Target, a BlaI/MecI/CopY family transcriptional regulator from Eubacteriales: MKKPFVLTPSEEDLMNIFWLENRPLTSVELTELSKEHGWNQEYILNMLRSIKKKGMVEVCGTVQYNKQYARSFCYCVSRAAYAAKLAASVGIDRSMLAETIDALVKNVCQTEDTAGCVEEVLQELKK

Starting nanobody, numbered sequentially rather than by an antibody scheme: DVQLVESGGGLVQPGGSLRLSCAASESIFRDYMMAWYRQGPGEQRELVAVILVNGGASYADSVKGRFTISRDNAKNMVYLLMSNLRPEDTAVYYCNRRSTEPWGQGTQVTVSS

Predicted starting complex, target first:
């Protein structure tokens, strides 16, 4: 089964920049923020086109540079929403939630006290 | 598959105000950026306002200071408060969370004396 929304490893790295910066970004800014990856602007523009087609980012404004305008992009899906869509796409349904949450909590909280971690999460959800 | 319904459009005189509404059927709004777009006669659809996942707002230069986007996640609603309306604001207004999803019917705003 095809899952056209799934990010490649490089696209995931680019999305991590968007999720961490949490602000509109131009392709020039993305090139500067991704120097450790060695991506040039052309490669970043290609990835932006791809992740926009996958529904992860959207044009959210323009920025003026001397008499020119550049598009700025924003993530339009949160990291949590993307992760939830991935979980759903592998066939996790309502009957599997307790098992799935237990597995997630063990990996994320790095604790055998999963009940304690779940209680903390429940309190955060009530806020 | 989220359905978005725009409403609140109408005929208004220059200088007037309108509040547009965008109702979602069952989506989780807090996890998505939401935006208003508009399309005037013979024009391409253009971005008007964005409300980010973190709650910040961004506006097209042509509407800054006159339009305000807001959201009510508990009611699954997004709003566009339009003030000091001008004839060039005449358009069909659409809400969407990303351009890869189907567009709704929109709501017509007509600014004319």
């Amino acid at each position: 089964m095809k899952k056209p929304f799934v990010l490649t490893p490089s696209e995931e790295d680019l999305m991590n920049i968007f999720w961490l910066e949490n602000r509109p970004l131009t392709s020039v800014e993305l090139t500067e923020l991704s120097k450790e990856h060695g991506w040039n602007q052309e490669y970043i523009l290609n990835m932006l086109r791809s992740i926009k087609k996958k529904g992860m980012v959207e044009v959210c404004g323009t920025v003026q540079y001397n008499k020119q305008y550049a598009r700025s992009f924003c993530y339009c899906v949160s990291r949590a929403a993307y992760a939830a869509k991935l979980a759903a796409s592998v066939g996790i349904d309502r009957s599997m939630l307790a098992e799935t949450i237990d597995a997630l909590v063990k990996n994320v909280c790095q604790t055998e006290d999963t009940a304690g971690c779940v209680e903390e999460v429940l309190q955060e959800l009530k806020k | 598959d989220v359905q978005l319904v725009e409403s609140g459009g109408g005929l208004v005189q220059p200088g007037g105000s309108l509040r547009l509404s965008c109702a979602a059927s069952e989506s989780i709004f807090r996890d998505y950026m939401m935006a208003w777009y508009r399309q005037g006669p013979g024009e391409q659809r253009e971005l008007v306002a964005v409300i980010l996942v973190n709650g910040g707002a961004s506006y097209a230069d042509s509407v800054k200071g006159r339009f305000t986007i807001s959201r009510d996640n508990a009611k699954n609603m997004v709003y566009l408060l339009m003030s000091n309306l001008r004839p060039e604001d005449t358009a069909v207004y659409y809400c969407n969370r990303r351009s890869t999803e189907p567009w709704g019917q929109g709501t017509q705003v007509t600014v004319s004396s």

All structures and effects described here are computed predictions, not experimental measurements.

## Mutant 1: V50R

The binder's Val50, in CDR2, rests against target Cys60. According to the prediction, V50R makes the binder far worse at holding the target, so the starting design remains the current lead. No reliable complex emerges, possibly because a charged side chain suits this nonpolar contact poorly.

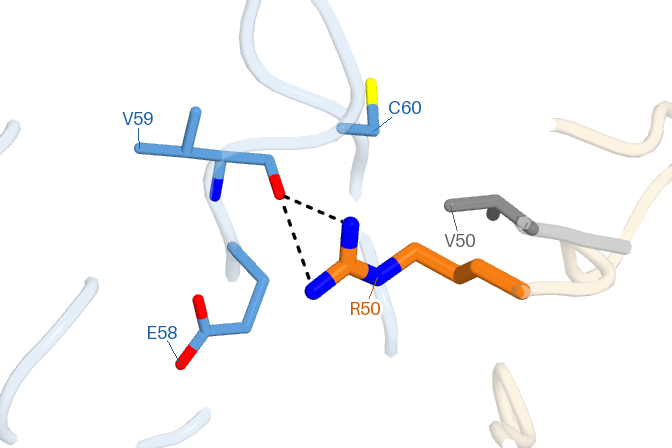
V50R near target Glu58, Val59 and Cys60, with the old side chain in gray, the new one in orange and target residues in blue. Only one of the repeated predictions is pictured each time, with dashes for its possible hydrogen bonds; the text counts only contacts that most of the models share.

## Mutant 2: S99E

Ser99, in the binder's CDR3, hydrogen-bonds to target Lys52 and Glu58, and its backbone also bonds to Glu58. S99E seems to diminish predicted affinity and is dropped. The glutamate forms a salt bridge with Lys52 but lies against Glu58, where repulsion and the lost hydrogen bonds probably outweigh that gain.

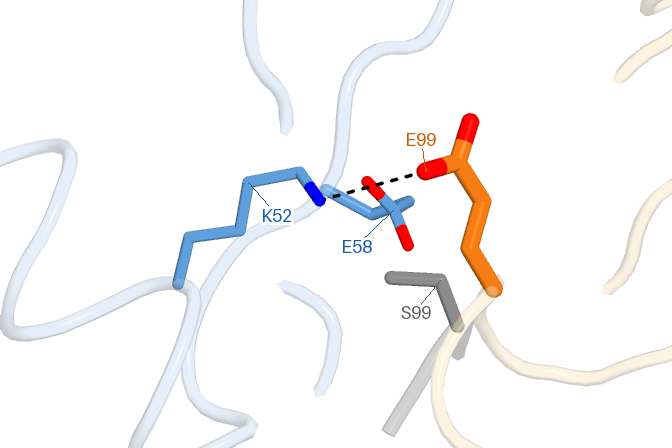
S99E with target Lys52 and Glu58.

## Mutant 3: S58I

The binder is altered by S58I, at a CDR2 serine that only grazes target Cys60. Its predicted grip is thereby tightened, and this mutant becomes the current lead. Isoleucine packs against Cys60, probably covering nonpolar surface that the small, polar serine leaves exposed.

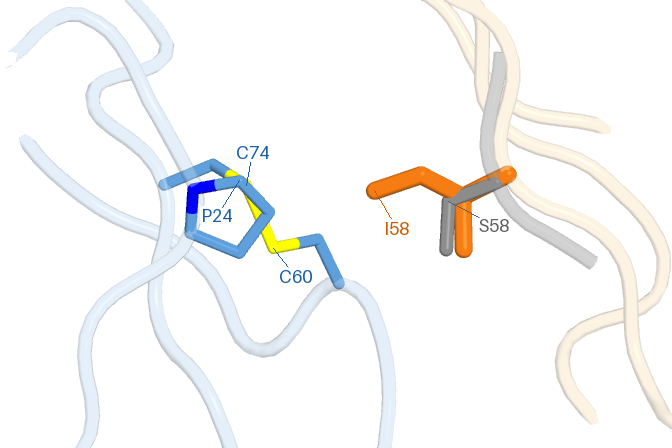
S58I with target Pro24, Cys60 and Cys74.

## Mutant 4: R98K

Arg98, in the binder's CDR3, hydrogen-bonds to the backbone of target Gly55, contacts Gly55, Glu58 and Cys76, and lies near the like-charged Lys85. R98K lowers predicted affinity and is not kept. Lysine loses the hydrogen bond and the Glu58 contact while staying close to Lys85, so it may retain the cost of the charge with fewer compensating interactions.

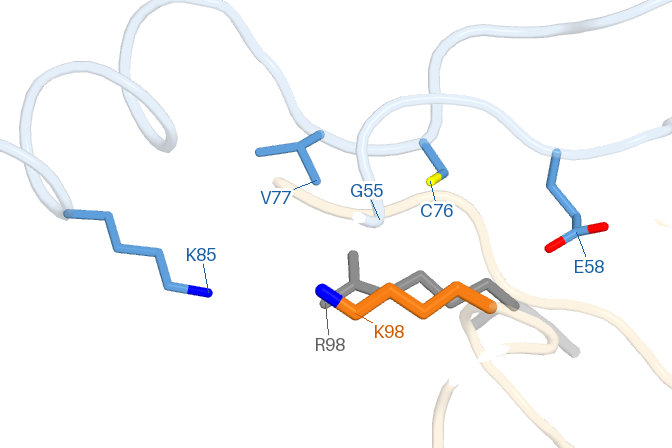
R98K with target Gly55, Glu58, Cys76, Val77 and Lys85.

## Mutant 5: S99K

S99K replaces the binder serine that bridges target Lys52 and Glu58. According to the prediction, it makes the binder far worse at holding the target, and the current lead stands. The complex cannot be modelled with confidence. Since glutamate also fares poorly, a long side chain of either charge may struggle beside this oppositely charged pair.

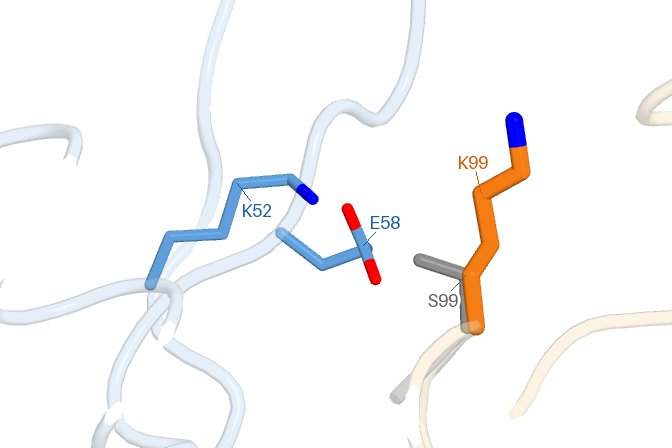
S99K with target Lys52 and Glu58.

## Mutant 6: V53F+N54S+R97W+R98N

In CDR2, the binder's Val53 touches target Tyr75, and Asn54 hydrogen-bonds to the side chain and backbone of target Asn22. In CDR3, Arg97 brushes target Cys76 and Arg98 bonds to the Gly55 backbone. The four replacements seem to diminish predicted affinity sharply and are discarded. No dependable binding arrangement is found, and their individual effects cannot be separated.

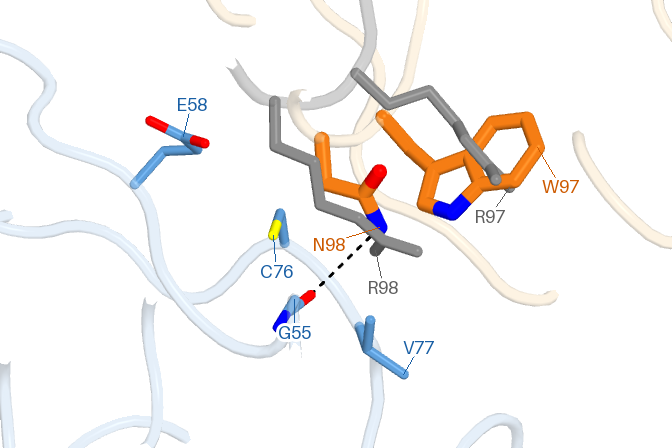
R98N and R97W with target Gly55, Glu58, Cys76 and Val77.

## Mutant 7: D31H+I58M+S99A+T100D

The binder's Asp31, in CDR1, hydrogen-bonds to target Ser78 and touches Ala81. Ile58 covers target Cys60, Ser99 bridges target Lys52 and Glu58, and Thr100 skims the same pair. With all four replaced, the predicted grip stays about as it was, and the current lead is retained.

His31 keeps the Ser78 bonds, and Met58 reaches target Pro24 as well as Cys60. Ala99 keeps only its backbone bond to Glu58, while Asp100 forms a salt bridge with Lys52. The binder's Arg98 shifts its bond from the Gly55 backbone to that of Lys52. Gains and losses may cancel.

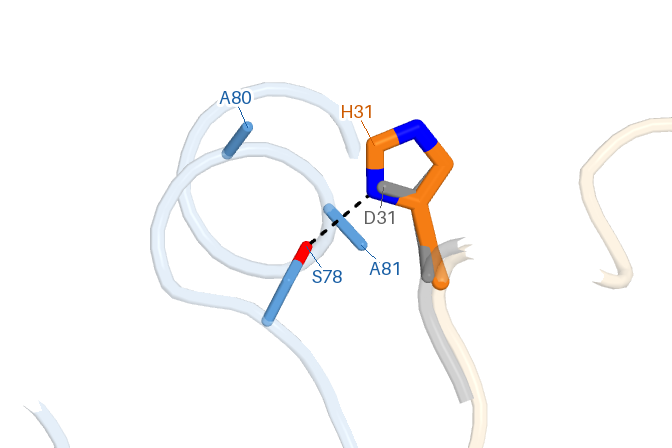
D31H with target Ser78, Ala80 and Ala81.

## Mutant 8: G56E

Gly56, in the binder's CDR2, makes no lasting contact with the target. G56E raises predicted affinity and is carried into the current lead. The glutamate makes no lasting contact either, so the contacts do not explain the gain. An effect on loop shape or overall charge is possible.

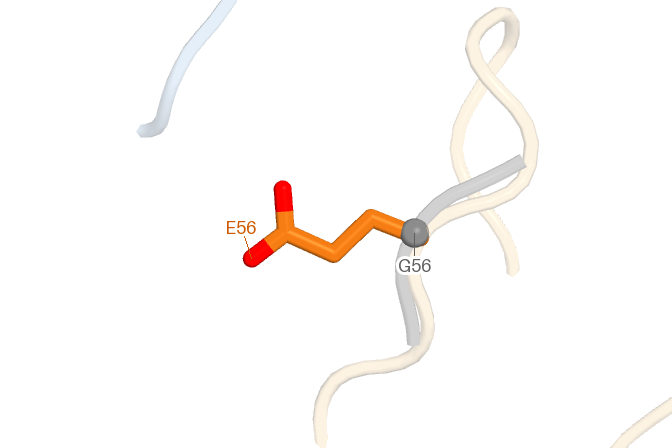
G56E, with no target residue close enough to be drawn.

## Mutant 9: V53T+N54I+I58D+T100S

The binder's Val53, Asn54 and Ile58 engage target Tyr75, Asn22 and Cys60, respectively, while Thr100 lightly touches target Lys52, Lys53, Gly55 and Glu58. According to the prediction, these replacements make the binder far worse at holding the target, and none is kept. The model settles on no trustworthy complex. Making two nonpolar contacts polar while removing the Asn54 amide may be too disruptive, though no single cause is isolated.

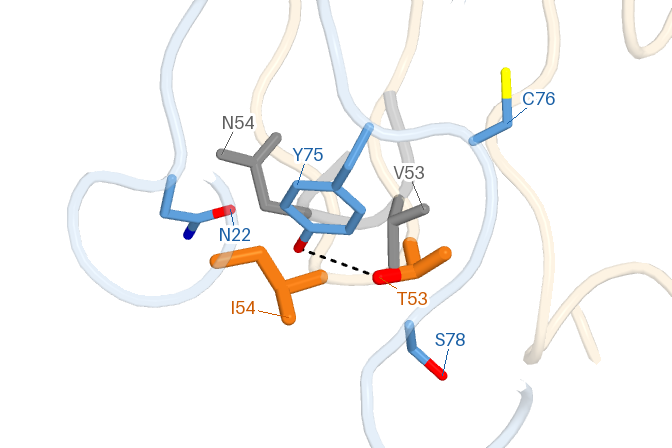
V53T and N54I with target Asn22, Tyr75, Cys76 and Ser78.

## Mutant 10: R98G

R98G removes the binder side chain that bonds to the target's Gly55 backbone and lies against Glu58 and Cys76. It seems to leave predicted affinity roughly intact, and the current lead keeps arginine. Glycine only grazes Glu58, and the binder's Ser99 loses its side-chain bonds to target Lys52 and Glu58. The contacts do not explain this tolerance, but the lost bond alone now looks insufficient to account for the lysine result.

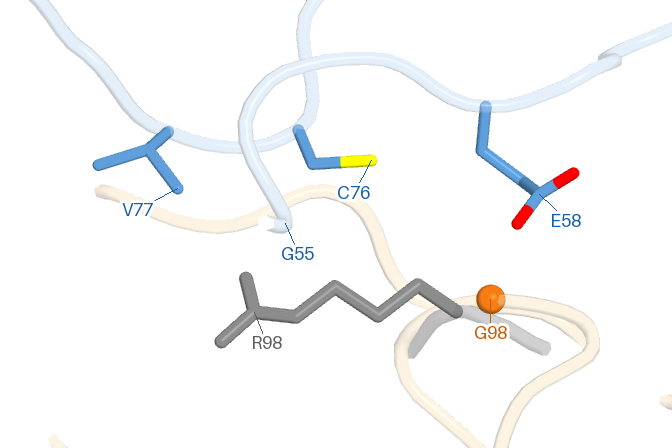
R98G with target Gly55, Glu58, Cys76 and Val77.

## Mutant 11: Y32R

The binder is altered by Y32R, at a CDR1 tyrosine resting on target Val77. Its predicted grip is thereby greatly loosened, and the mutant is set aside. No credible placement is obtained. The ring probably gives the valine a nonpolar partner, and may support the loop, in a way that arginine cannot.

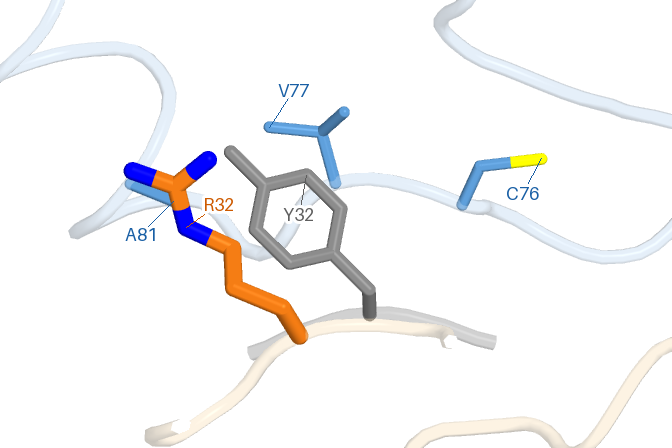
Y32R with target Cys76, Val77 and Ala81.

## Mutant 12: L52R

Leu52, in the binder's CDR2, sits against target Cys74. L52R lowers predicted affinity and is not adopted. Arginine still touches Cys74, reaches target Arg23 and Pro24, and hydrogen-bonds to the side chain and backbone of Asn22. However, the binder's Asn54 loses its packing on Asn22 and its bond to that residue's backbone, and Asp31 loses a bond to target Ser78. The new contacts appear to displace established ones.

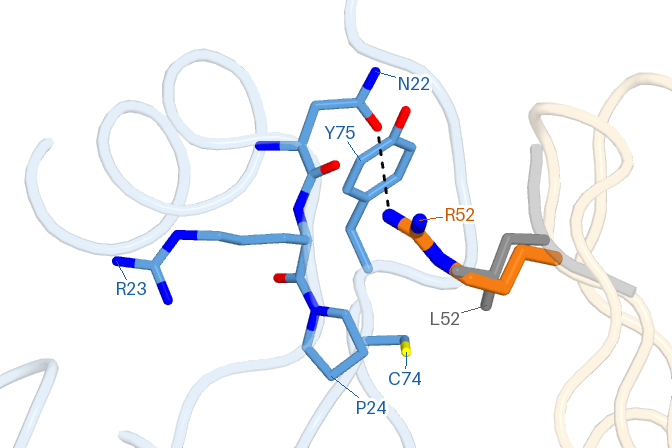
L52R with target Asn22, Arg23, Pro24, Cys74 and Tyr75.

## Mutant 13: R30S+V53S+A57T+I58F

The binder's Arg30 and Ala57 have no persistent target contacts, whereas Val53 meets target Tyr75 and Ile58 meets Cys60. According to the prediction, this combination makes the binder far worse at holding the target, leaving the current lead unchanged. The binding arrangement is too uncertain to interpret. Lost packing at 53 or crowding at 58 could contribute, but neither is tested alone.

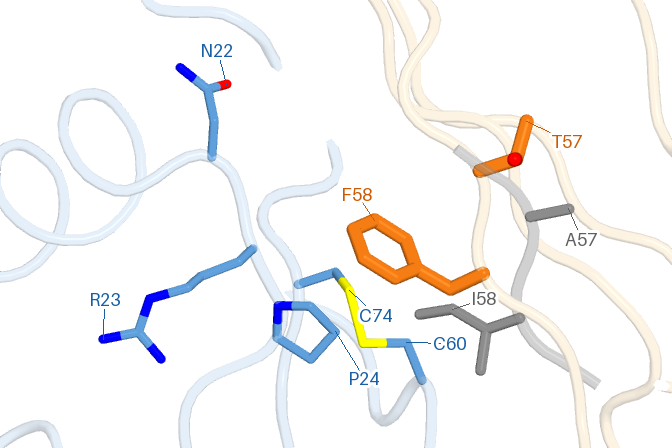
I58F and A57T with target Asn22, Arg23, Pro24, Cys60 and Cys74.

## Mutant 14: M33L+I58N+T100S+E101G

Met33, in the binder's CDR1, contacts target Glu58 and Cys76 and shares a backbone hydrogen bond with Cys76. Ile58 covers target Cys60, Thr100 makes only glancing contacts, and Glu101 makes no steady ones. The replacements seem to diminish predicted affinity greatly and are rejected.

Leu33 keeps the Cys76 interactions but loses Glu58, Asn58 scarcely reaches Cys60, and Ser100 and Gly101 add nothing. The binder's Arg98 also loses its contacts with target Gly55 and Glu58. Uncovering Cys60 is a plausible contributor, consistent with the earlier preference for isoleucine over serine.

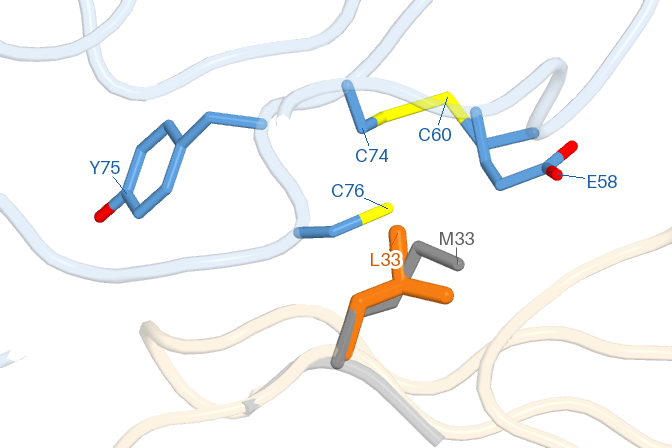
M33L with target Glu58, Cys60, Cys74, Tyr75 and Cys76.

## Mutant 15: N54L

The binder is altered by N54L, at the asparagine that bonds twice to target Asn22. Its predicted grip is thereby much loosened, so asparagine stays. Leucine touches Asn22 but cannot form either bond. Farther away, the binder's Arg98 loses its bond to target Gly55 and its Cys76 contact, and Ser99 loses its bond to target Lys52. This suggests that the amide helps position the whole binder.

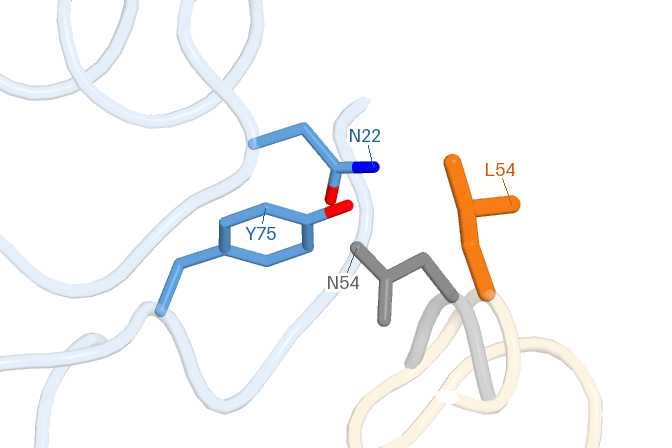
N54L with target Asn22 and Tyr75.

## Mutant 16: M33L+V50M+A57T+R98H

The binder's Met33 contacts target Glu58 and Cys76, Val50 touches Cys60, Ala57 has no steady partner, and Arg98 bonds to the Gly55 backbone. Together, the replacements raise predicted affinity, and all four enter the current lead.

His98 hydrogen-bonds to the backbones of target Lys52 and Val57 and packs against Lys52, Gly55, Glu58 and Cys76. Leu33 keeps Cys76 but gives up Glu58, which Met50 now touches along with Cys60. Thr57 remains without a partner. The binder's Asp31 gains packing on target Ser78, while framework Leu47 loses Cys60. The added bonding and rearranged packing may both help, but no one replacement can be credited.

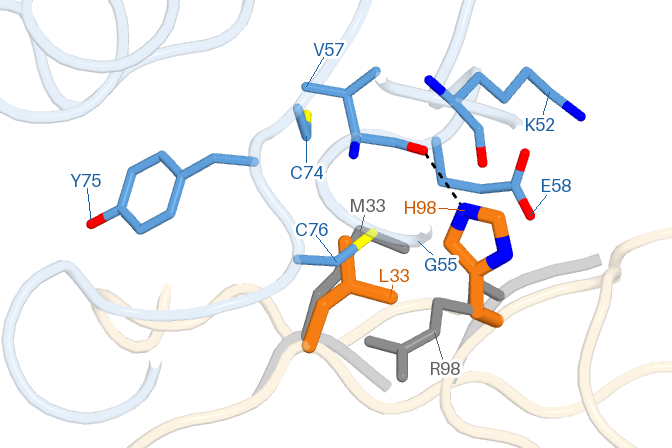
R98H and M33L with target Lys52, Gly55, Val57, Glu58, Cys74, Tyr75 and Cys76.

## Mutant 17: L33M+M50V+I58N+H98G

The binder's Leu33 holds target Cys76, Met50 and Ile58 share Cys60, and His98 bonds to the Lys52 and Val57 backbones. According to the prediction, replacing all four makes the binder far worse at holding the target, and the current lead stands.

Met33 and Val50 resume their original contacts, and Leu47 returns to Cys60. Asn58 trades packing for a bond to the Cys60 backbone, while Gly98 loses both histidine bonds. Ser99 also loses a bond to target Glu58, and Asp31 its packing on Ser78. Since glycine at 98 is tolerated in mutant 10, and both mutants carrying I58N fare badly, position 58 probably contributes, although it is not isolated.

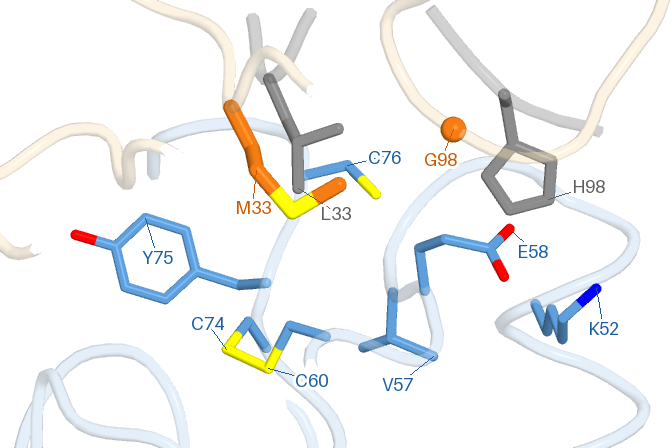
L33M and H98G with target Lys52, Val57, Glu58, Cys60, Cys74, Tyr75 and Cys76.

## Final design

The best design is mutant 16, which differs from the start by M33L+V50M+G56E+A57T+S58I+R98H. Its interface is modelled with confidence, and it is predicted to bind far better than the starting nanobody.

Final sequence: DVQLVESGGGLVQPGGSLRLSCAASESIFRDYLMAWYRQGPGEQRELVAMILVNGETIYADSVKGRFTISRDNAKNMVYLLMSNLRPEDTAVYYCNRHSTEPWGQGTQVTVSS

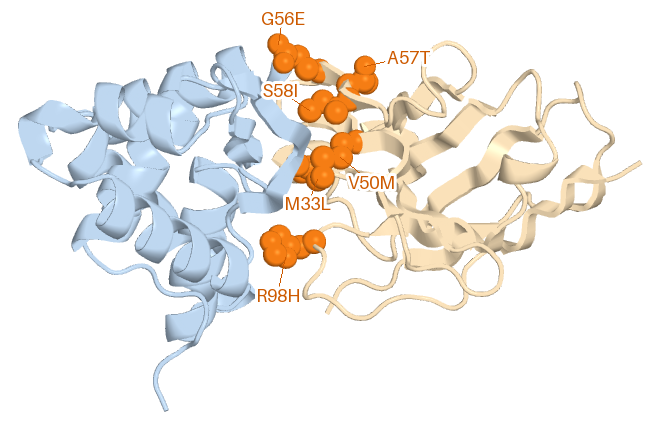
The final complex, with the target in pale blue, the binder in pale orange and side chains that differ from the start as orange spheres.

## What the predictions favor

The predictions favor nonpolar cover for the target's strand residues Cys60, Cys74 and Tyr75. The binder supplies this through isoleucine at 58, methionine or valine at 50, Leu52 and Val53, although position 53 is never varied alone. In CDR1, Tyr32 covers target Val77, and backbone hydrogen bonds from positions 31 and 33 hold target Ser78 and Cys76.

Around this surface, the predictions favor compact polar side chains on the binder: Asn54 for target Asn22, and Ser99 between target Lys52 and Glu58. Position 98 is more permissive, with histidine bonding to the target backbone in the best combination. Glutamate at binder position 56 is favored for reasons the contacts do not reveal.

Replacements to avoid in the binder are arginine at 32, 50 or 52, lysine at 98, lysine or glutamate at 99, loss of the Asn54 amide, and probably small polar residues at 58. A new salt bridge or hydrogen bond is not enough when it brings like charges together or displaces existing contacts.